Shaping an antibody interface against a DUF4325 protein

Our starting design was an antibody Fv, a heavy-chain variable domain paired with a light-chain one, and the model could not place it on its target with any confidence. That target was a DUF4325 domain-containing protein from Fusobacteriaceae. Every structure here was computed, and every effect on binding is an estimate that has not been tested at the bench.

The target sequence: MTIKIINFIEHGPEVLFNKISENLKKKKNIILDFHSLESLNYGFLEESIGKLLDSYTFEALQFKITFKNVDVGIKEMLAKIIKEKSL

The starting design: VH: QVQLVQSGAEVKKPGASVKVSCKASGYPANKQMIHWVRQAPGQGLEWVGWILINNGLIFYAQKFRGRVTMTRDTSISTAYMELSRLRSDDTAVYYCARVVVVSDGVLKMYWGRGTLVTVSS VL: QAVLTQPPSVSGAPGQRVTISCTGSSSNNGGGYRVHWYQQLPGTAPKLLIYGDNKRASGVPDRFSGSKSGTSASLAITGLQAEDEADYYCQSFDRSRDGNVFGGGTQLTVL

The two are predicted to dock like this:
Amino acid sequence: MTIKIINFIEHGPEVLFNKISENLKKKKNIILDFHSLESLNYGFLEESIGKLLDSYTFEALQFKITFKNVDVGIKEMLAKIIKEKSL
Amino acid sequence: QVQLVQSGAEVKKPGASVKVSCKASGYPANKQMIHWVRQAPGQGLEWVGWILINNGLIFYAQKFRGRVTMTRDTSISTAYMELSRLRSDDTAVYYCARVVVVSDGVLKMYWGRGTLVTVSS
Amino acid sequence: QAVLTQPPSVSGAPGQRVTISCTGSSSNNGGGYRVHWYQQLPGTAPKLLIYGDNKRASGVPDRFSGSKSGTSASLAITGLQAEDEADYYCQSFDRSRDGNVFGGGTQLTVL
């Protein structure tokens, strides 16, 4: 399942969180595609992907979620979110 | 069979650099976060950082920023930790480690045997 | 001084219960960050025992348990056995240091 993050920016982080959560419950592997995004609000990531990591340890998700086409600034934000929710 | 194989012991002079390798084998070898932890002789554990092999996301402990570089080669499922401008208090065993999900969401952590890096004049 | 404070040593007799404390602050244990515990047998790499405050890693007997309240975390070992003689470390994320931190370690002696 490929989820293009740009399609969720205007719908808000909760809509993205729900979309990812639904596919995880269906036991699907997920590609989070950051194509066309050079920057992104940190709060958007925290309230979508960060919120997932409140329910799932990063280690439990690391084989089901792949990050693709991530700009360097967004990589730094993802690393910040992951560091607080991993071992 | 999950395994982490580290490069051999190194002896370095102050001011030099060292690059330690950690080859992951067994399922899943190329989609893992690799943690780096060190332990000075007779001392406790100290976290150095981590790298995600598949996409190169990295995070370094504040103490090592500016001196540590973590890289990976996905084709051989190998992570590297390079520490520059070595000092005598960098003498330690450097471990790599990975976490896998075994059955039903339960975690297991695998560790390399460690690489002794000795920094002496 | 370690960011997370553990007693340097604890001891117990076979069959007894021992606890090892891990005291932090609001920037780590008390800040909503999970606590993990590691066992290190002499001359070996560490081994994950407890993760996410209270979950046992694969292969860890149920006589090992973890808990956290406020800034303090505890590892409990019941039915103490000779092979439990090892060093034990707690670990958490620390916001003020922007990274993972370990306790100073506790040497458990089985008498």

Residues are numbered sequentially along each chain, without a standard antibody scheme. At each step, a script mutated the best design so far, which I'll call the template, and the variant was compared with it.

We began in CDR-L3 with light-chain F93W, which was predicted to bind worse than the starting design. The mutation exchanged a phenyl ring for the larger indole, but neither version settled into a reliable position on the target, so there were no contacts to explain the difference. The starting design remained the template.

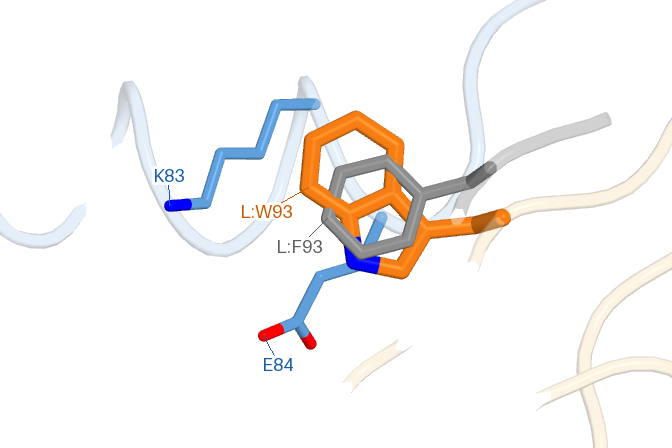
Light-chain F93W is shown with target K83 and E84, with the old side chain in gray, the new one in orange and the target residues in blue. Dashes in these pictures mark polar contacts in a single prediction; a bond that most other predictions lack is treated as absent in the text.

Next came heavy-chain L52I, in CDR-H2, and it was predicted to bind better. The antibody now took up a defined position, with the isoleucine resting against F58 in a target helix. Leucine and isoleucine are equally large and both hydrophobic, so leucine's particular shape may have been a poor fit beside that ring. With no dependable earlier structure, this is only an inference. The variant became the template.

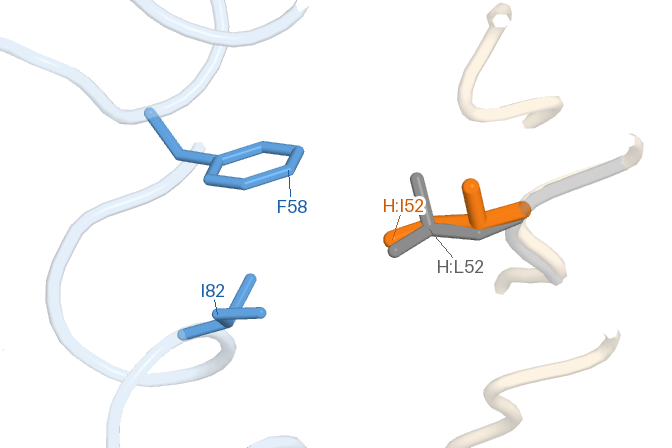
Heavy-chain L52I is shown with target F58 and I82.

Heavy-chain M33Y and V99L, in CDR-H1 and CDR-H3, together scored far below the template. The methionine had lain against target F58 and S86, the valine against target E59, and the backbone of each had hydrogen-bonded to target Q62. After the change, the model could no longer place the antibody reliably. Both replacements are bulkier, which suggests crowding in a closely fitted region, although we can't say which mattered more. Neither was kept.

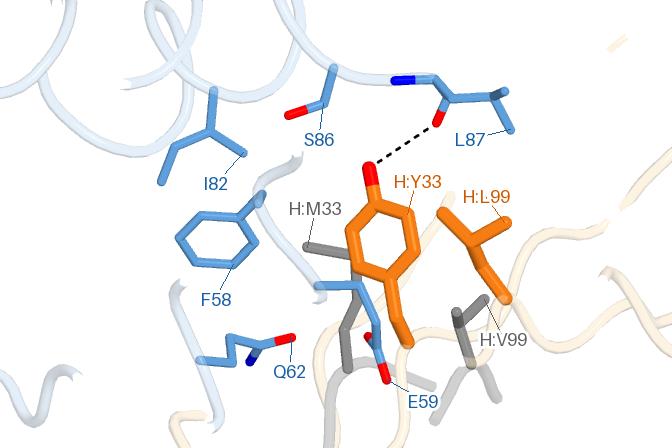
Heavy-chain M33Y and V99L are shown with target F58, E59, Q62, I82, S86 and L87.

The next step paired heavy-chain L57I in CDR-H2 with heavy-chain V101P in CDR-H3, and the result was predicted to bind much more tightly. Where the leucine had reached only target K75, the isoleucine lay along K75, L78 and A79 of that helix. The valine had merely grazed target E59, A60 and F63, whereas the proline sat firmly against F63. Proline can stiffen a loop, and its ring pairs well with aromatic faces. Either mutation could plausibly have helped through closer nonpolar packing, and both entered the template alongside heavy-chain I52.

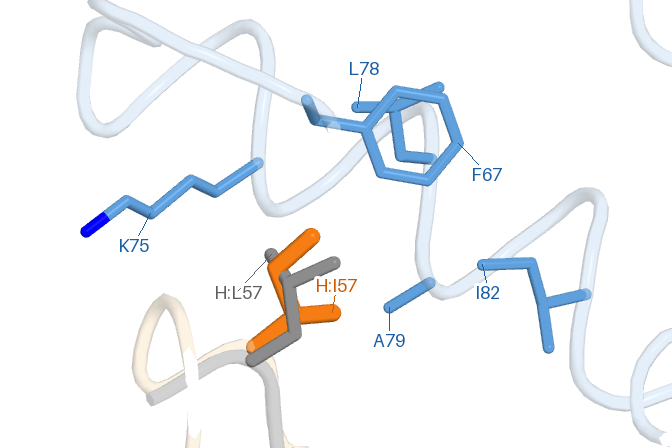
Heavy-chain L57I is shown with target F67, K75, L78, A79 and I82.

Combining heavy-chain Y27F in CDR-H1 with light-chain R34L in CDR-L1 was predicted to diminish binding sharply. The tyrosine had brushed target F63, and the phenylalanine made no lasting contact. The arginine had skimmed target L53, D54, Y56, T57 and K85, while the leucine just reached T57. A long, charged side chain may suit that largely polar patch better than a short, oily one, but the old contacts were light and the mutations were not separated. The template stayed as it was.

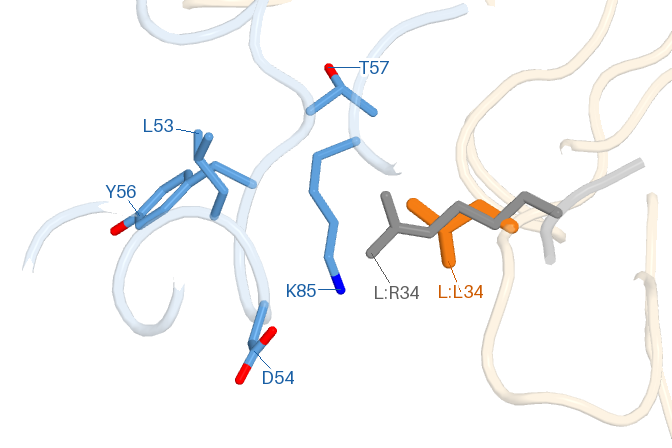
Light-chain R34L is shown with target L53, D54, Y56, T57 and K85.

With light-chain D98T and N100K, both in CDR-L3, the antibody was much less likely to bind, by the model. The aspartate had formed a salt bridge with target K83, which the neutral threonine hardly reached. The asparagine had hydrogen-bonded to the backbone of target L87. Its replacement did more, bonding to the backbones of target K83, S86 and L87 and to the S86 side chain, and leaning on L87. So added contacts did not rescue the pair. Perhaps removing a negative charge and adding a positive one near a target lysine cost too much. Both mutations were dropped.

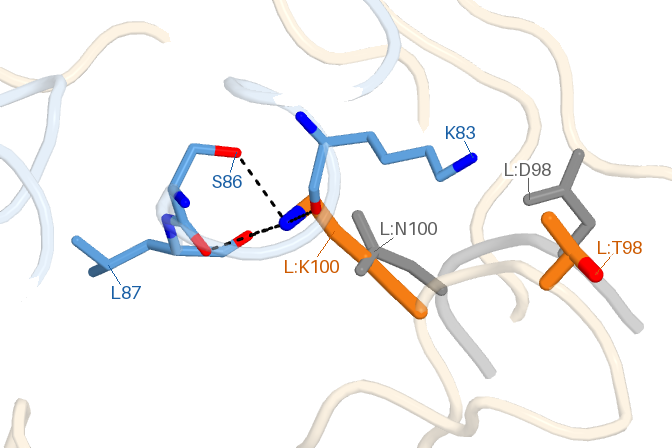
Light-chain N100K and D98T are shown with target K83, S86 and L87.

Heavy-chain K31I, in CDR-H1, left predicted binding about the same. The lysine had rested on target F63, and the isoleucine had no consistent contact with the target. That particular contact therefore seemed to contribute little, possibly because neighboring residues also covered the ring. The template kept its lysine.

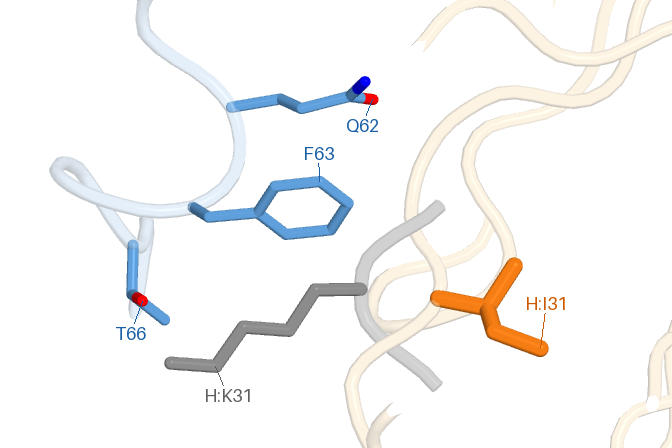
Heavy-chain K31I is shown with target Q62, F63 and T66.

Back in CDR-H3, heavy-chain V99N was predicted to bind far more weakly. Like the valine, the asparagine lay against target E59 and L87, but its backbone no longer bonded to target Q62, and heavy-chain H35 lost its hydrogen bond to target E59. Elsewhere, heavy-chain L107 came against target L87 and light-chain Y33 bonded to target E84, without making up the difference. A polar amide here probably disturbed the surrounding hydrogen bonds. Taken with the earlier pair containing V99L, this suggested a site for a small nonpolar residue, and the valine stayed.

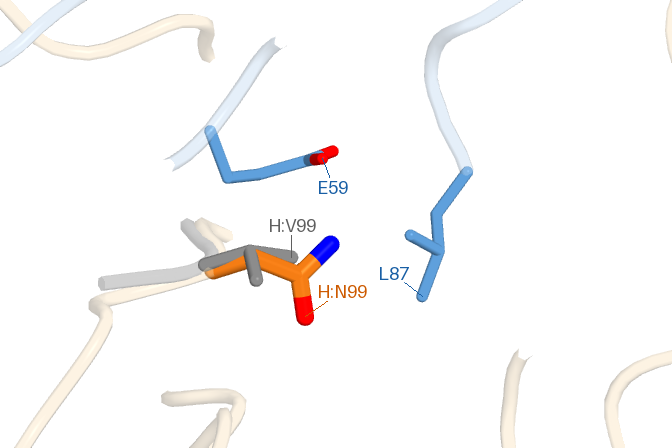
Heavy-chain V99N is shown with target E59 and L87.

Then heavy-chain H35N, in CDR-H1, scored below the template. The histidine had hydrogen-bonded to target E59, while the asparagine only brushed target L87. Asparagine can also donate a hydrogen bond, but it is shorter and presumably could not reach the carboxylate. The bond from light-chain Y33 to target E84 appeared again, and again it was not enough. The histidine was retained.

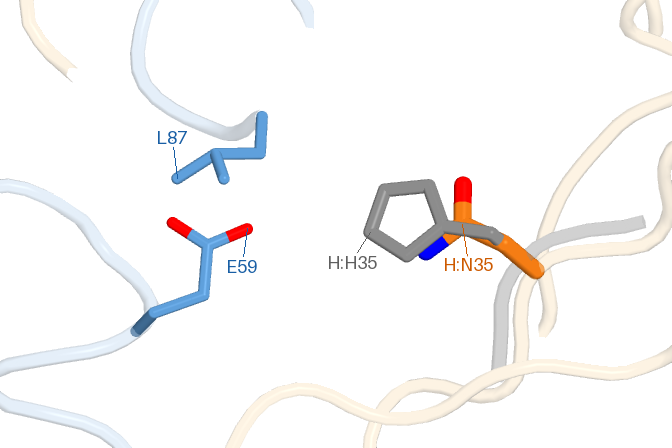
Heavy-chain H35N is shown with target E59 and L87.

Heavy-chain P28W in CDR-H1 and light-chain H36G in CDR-L1 came together, and were predicted to bind much worse. The tryptophan sat against target F63, as the proline had. The glycine, with no side chain, gave up the histidine's contact with target L87. Light-chain L48 also lost hold of that leucine, although light-chain Y51 now met it, and the bond from heavy-chain H35 to target E59 disappeared. Disrupting the pocket around the target's terminal residue is a plausible cause, though the tryptophan's bulk may have contributed. Neither was carried forward.

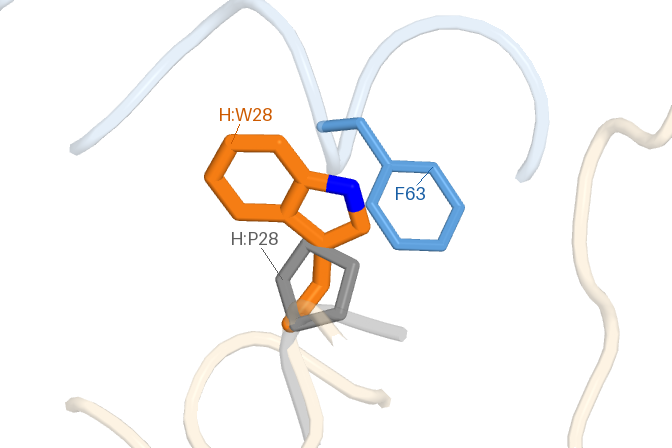
Heavy-chain P28W is shown with target F63.

Heavy-chain Q32L, in CDR-H1, made the antibody less likely to bind, by the model. The glutamine had both hydrogen-bonded to target Q62 and pressed against target F63. Leucine, whose side chain cannot hydrogen-bond, made only glancing contact with Q62, and the backbone bond from heavy-chain V99 to that same residue went too. The amide apparently supported a small polar network, and the template kept it.

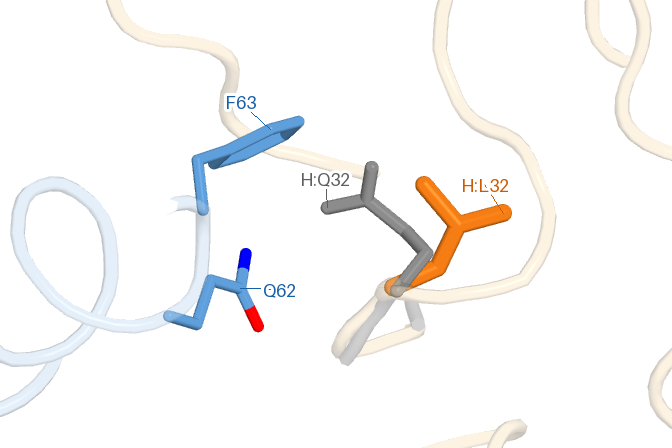
Heavy-chain Q32L is shown with target Q62 and F63.

The following step combined heavy-chain I57F with the framework mutation light-chain Y51N, and it scored far below the template. The phenylalanine kept the isoleucine's contacts with target K75 and L78, lost A79, and added F67 and I82. Light-chain position 51 only grazed target L87 before and after, while heavy-chain H35 gained contact with it. These contacts don't readily explain so large a drop. The ring may have been too bulky, or the tyrosine may have supported the antibody's own structure. Both mutations were set aside.

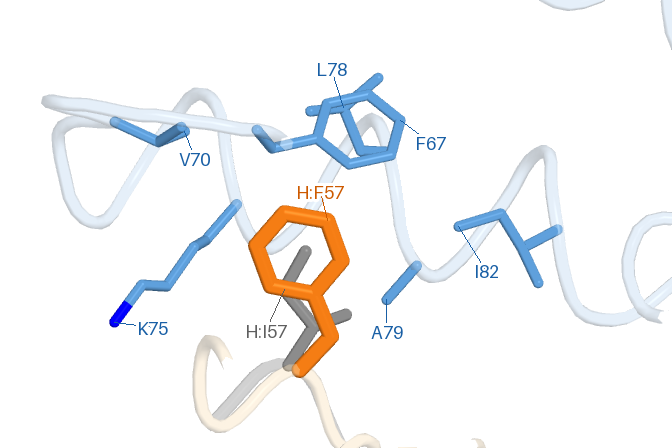
Heavy-chain I57F is shown with target F67, V70, K75, L78, A79 and I82.

Heavy-chain P28N, made on its own, was predicted to boost binding greatly. The asparagine lay against target F63 just as the proline had, so the contacts offered no explanation. One possibility is that a small polar residue, free of proline's backbone constraint, let CDR-H1 settle more comfortably around the ring. Tryptophan had removed that constraint too, but it was far larger and came with another mutation. Heavy-chain N28 joined the template.

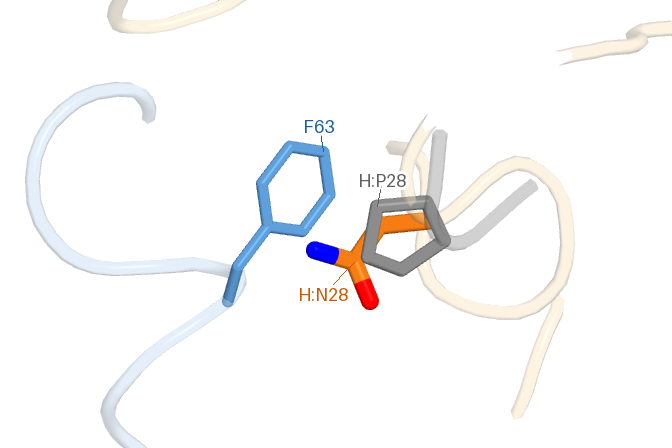
Heavy-chain P28N is shown with target F63.

Next door, heavy-chain Y27E scored about level with the new template. The tyrosine was by now resting fully on target F63. The glutamate made no stable contact, but heavy-chain V100 came against that ring and may have compensated. This tolerance hinted that light-chain R34L had been the costly half of the earlier pair with heavy-chain Y27F, although the template had since changed. The tyrosine stayed.

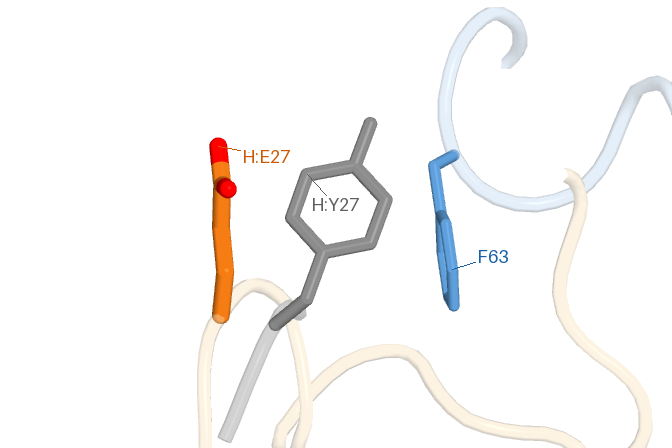
Heavy-chain Y27E is shown with target F63.

Heavy-chain I52M was predicted to bind about as well as the template. The methionine kept the isoleucine's contact with target F58 and extended to target I82. Its flexible chain may have adapted to a space that suited leucine poorly, while the cost of ordering that chain offset the extra contact. Isoleucine remained in place.

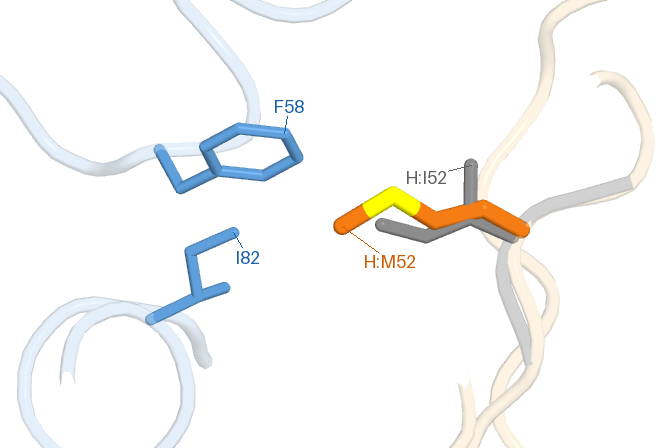
Heavy-chain I52M is shown with target F58 and I82.

Along the same loop, heavy-chain N55H was predicted to bind more weakly. Both residues bonded through their backbone to target K75. The histidine also lay against T66 and F67 in a target strand and hydrogen-bonded to the F67 backbone, and heavy-chain I57 now reached F67 too. However, heavy-chain Q32 lost its bond to target Q62. Engaging the strand may have drawn the antibody away from a more valuable interaction. The asparagine was kept.

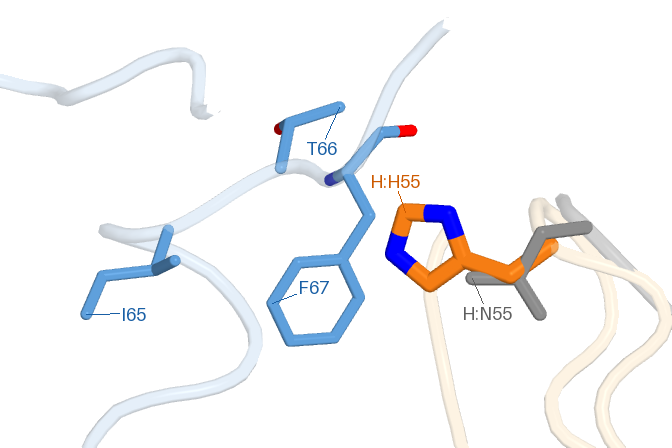
Heavy-chain N55H is shown with target I65, T66 and F67.

Heavy-chain F59M in CDR-H2, together with light-chain F93D, was predicted to diminish binding greatly. Both phenylalanines had flanked target K83, and the light-chain one had also met target E84. The methionine touched target A79, K80 and K83, and heavy-chain L107 gained contact with target E59. The aspartate lost E84 and formed a salt bridge with K83, but light-chain D98 lost its own bridge to that lysine. In effect, the variant traded one salt bridge for another while giving up aromatic packing, which may explain the result without singling out either mutation. The template was unchanged.

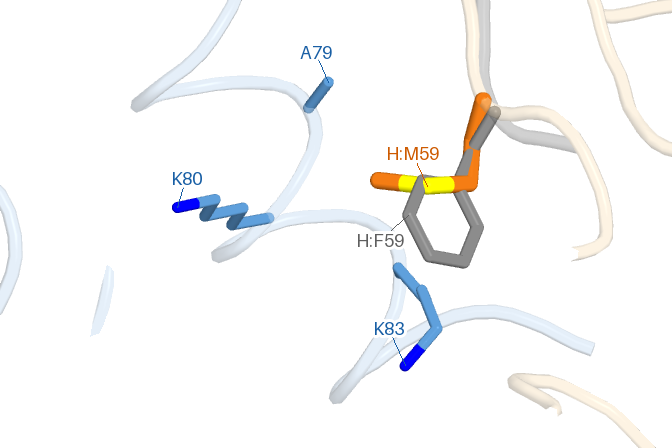
Heavy-chain F59M is shown with target A79, K80 and K83.

The best design overall thus carried heavy-chain P28N, L52I, L57I and V101P, with the original light chain. It had a confidently modeled interface and was predicted to bind far better than the start.

Its sequence: VH: QVQLVQSGAEVKKPGASVKVSCKASGYNANKQMIHWVRQAPGQGLEWVGWIIINNGIIFYAQKFRGRVTMTRDTSISTAYMELSRLRSDDTAVYYCARVVPVSDGVLKMYWGRGTLVTVSS VL: QAVLTQPPSVSGAPGQRVTISCTGSSSNNGGGYRVHWYQQLPGTAPKLLIYGDNKRASGVPDRFSGSKSGTSASLAITGLQAEDEADYYCQSFDRSRDGNVFGGGTQLTVL

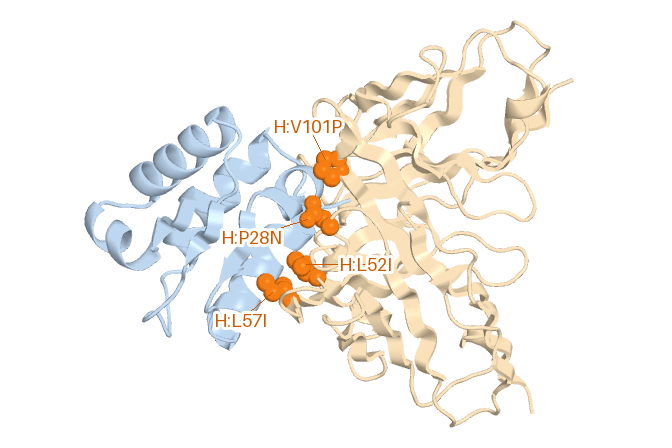
The whole final complex is shown with the target in pale blue, the antibody in pale orange and the side chains that differ from the start as orange spheres.

So what did this target want from a binder? The predictions favored closely fitted nonpolar side chains against its helices. That meant isoleucine or methionine at heavy-chain 52, beside heavy-chain M33, on target F58. It also meant heavy-chain I57 along target K75, L78 and A79 and heavy-chain P101 on target A60 and F63, which were favored as a pair. Around F63, asparagine was strongly preferred to proline at heavy-chain 28, while heavy-chain 27 and 31 tolerated very different side chains.

The predictions also favored an intact polar center, with heavy-chain Q32 and the backbones of heavy-chain M33 and V99 bonded to target Q62, heavy-chain H35 bonded to target E59, and a small nonpolar side chain at heavy-chain 99. On the less direct evidence of paired mutations, they favored the rings of heavy-chain F59 and light-chain F93 and the negative charge of light-chain D98 around target K83, light-chain H36 against target L87, and light-chain R34 reaching the backbone of target L53 and D54.

The changes to avoid, by the model, were added bulk in the closely fitted center, a shift toward positive charge near target K83, and new contacts gained at the expense of the hydrogen bonds to target E59 and Q62.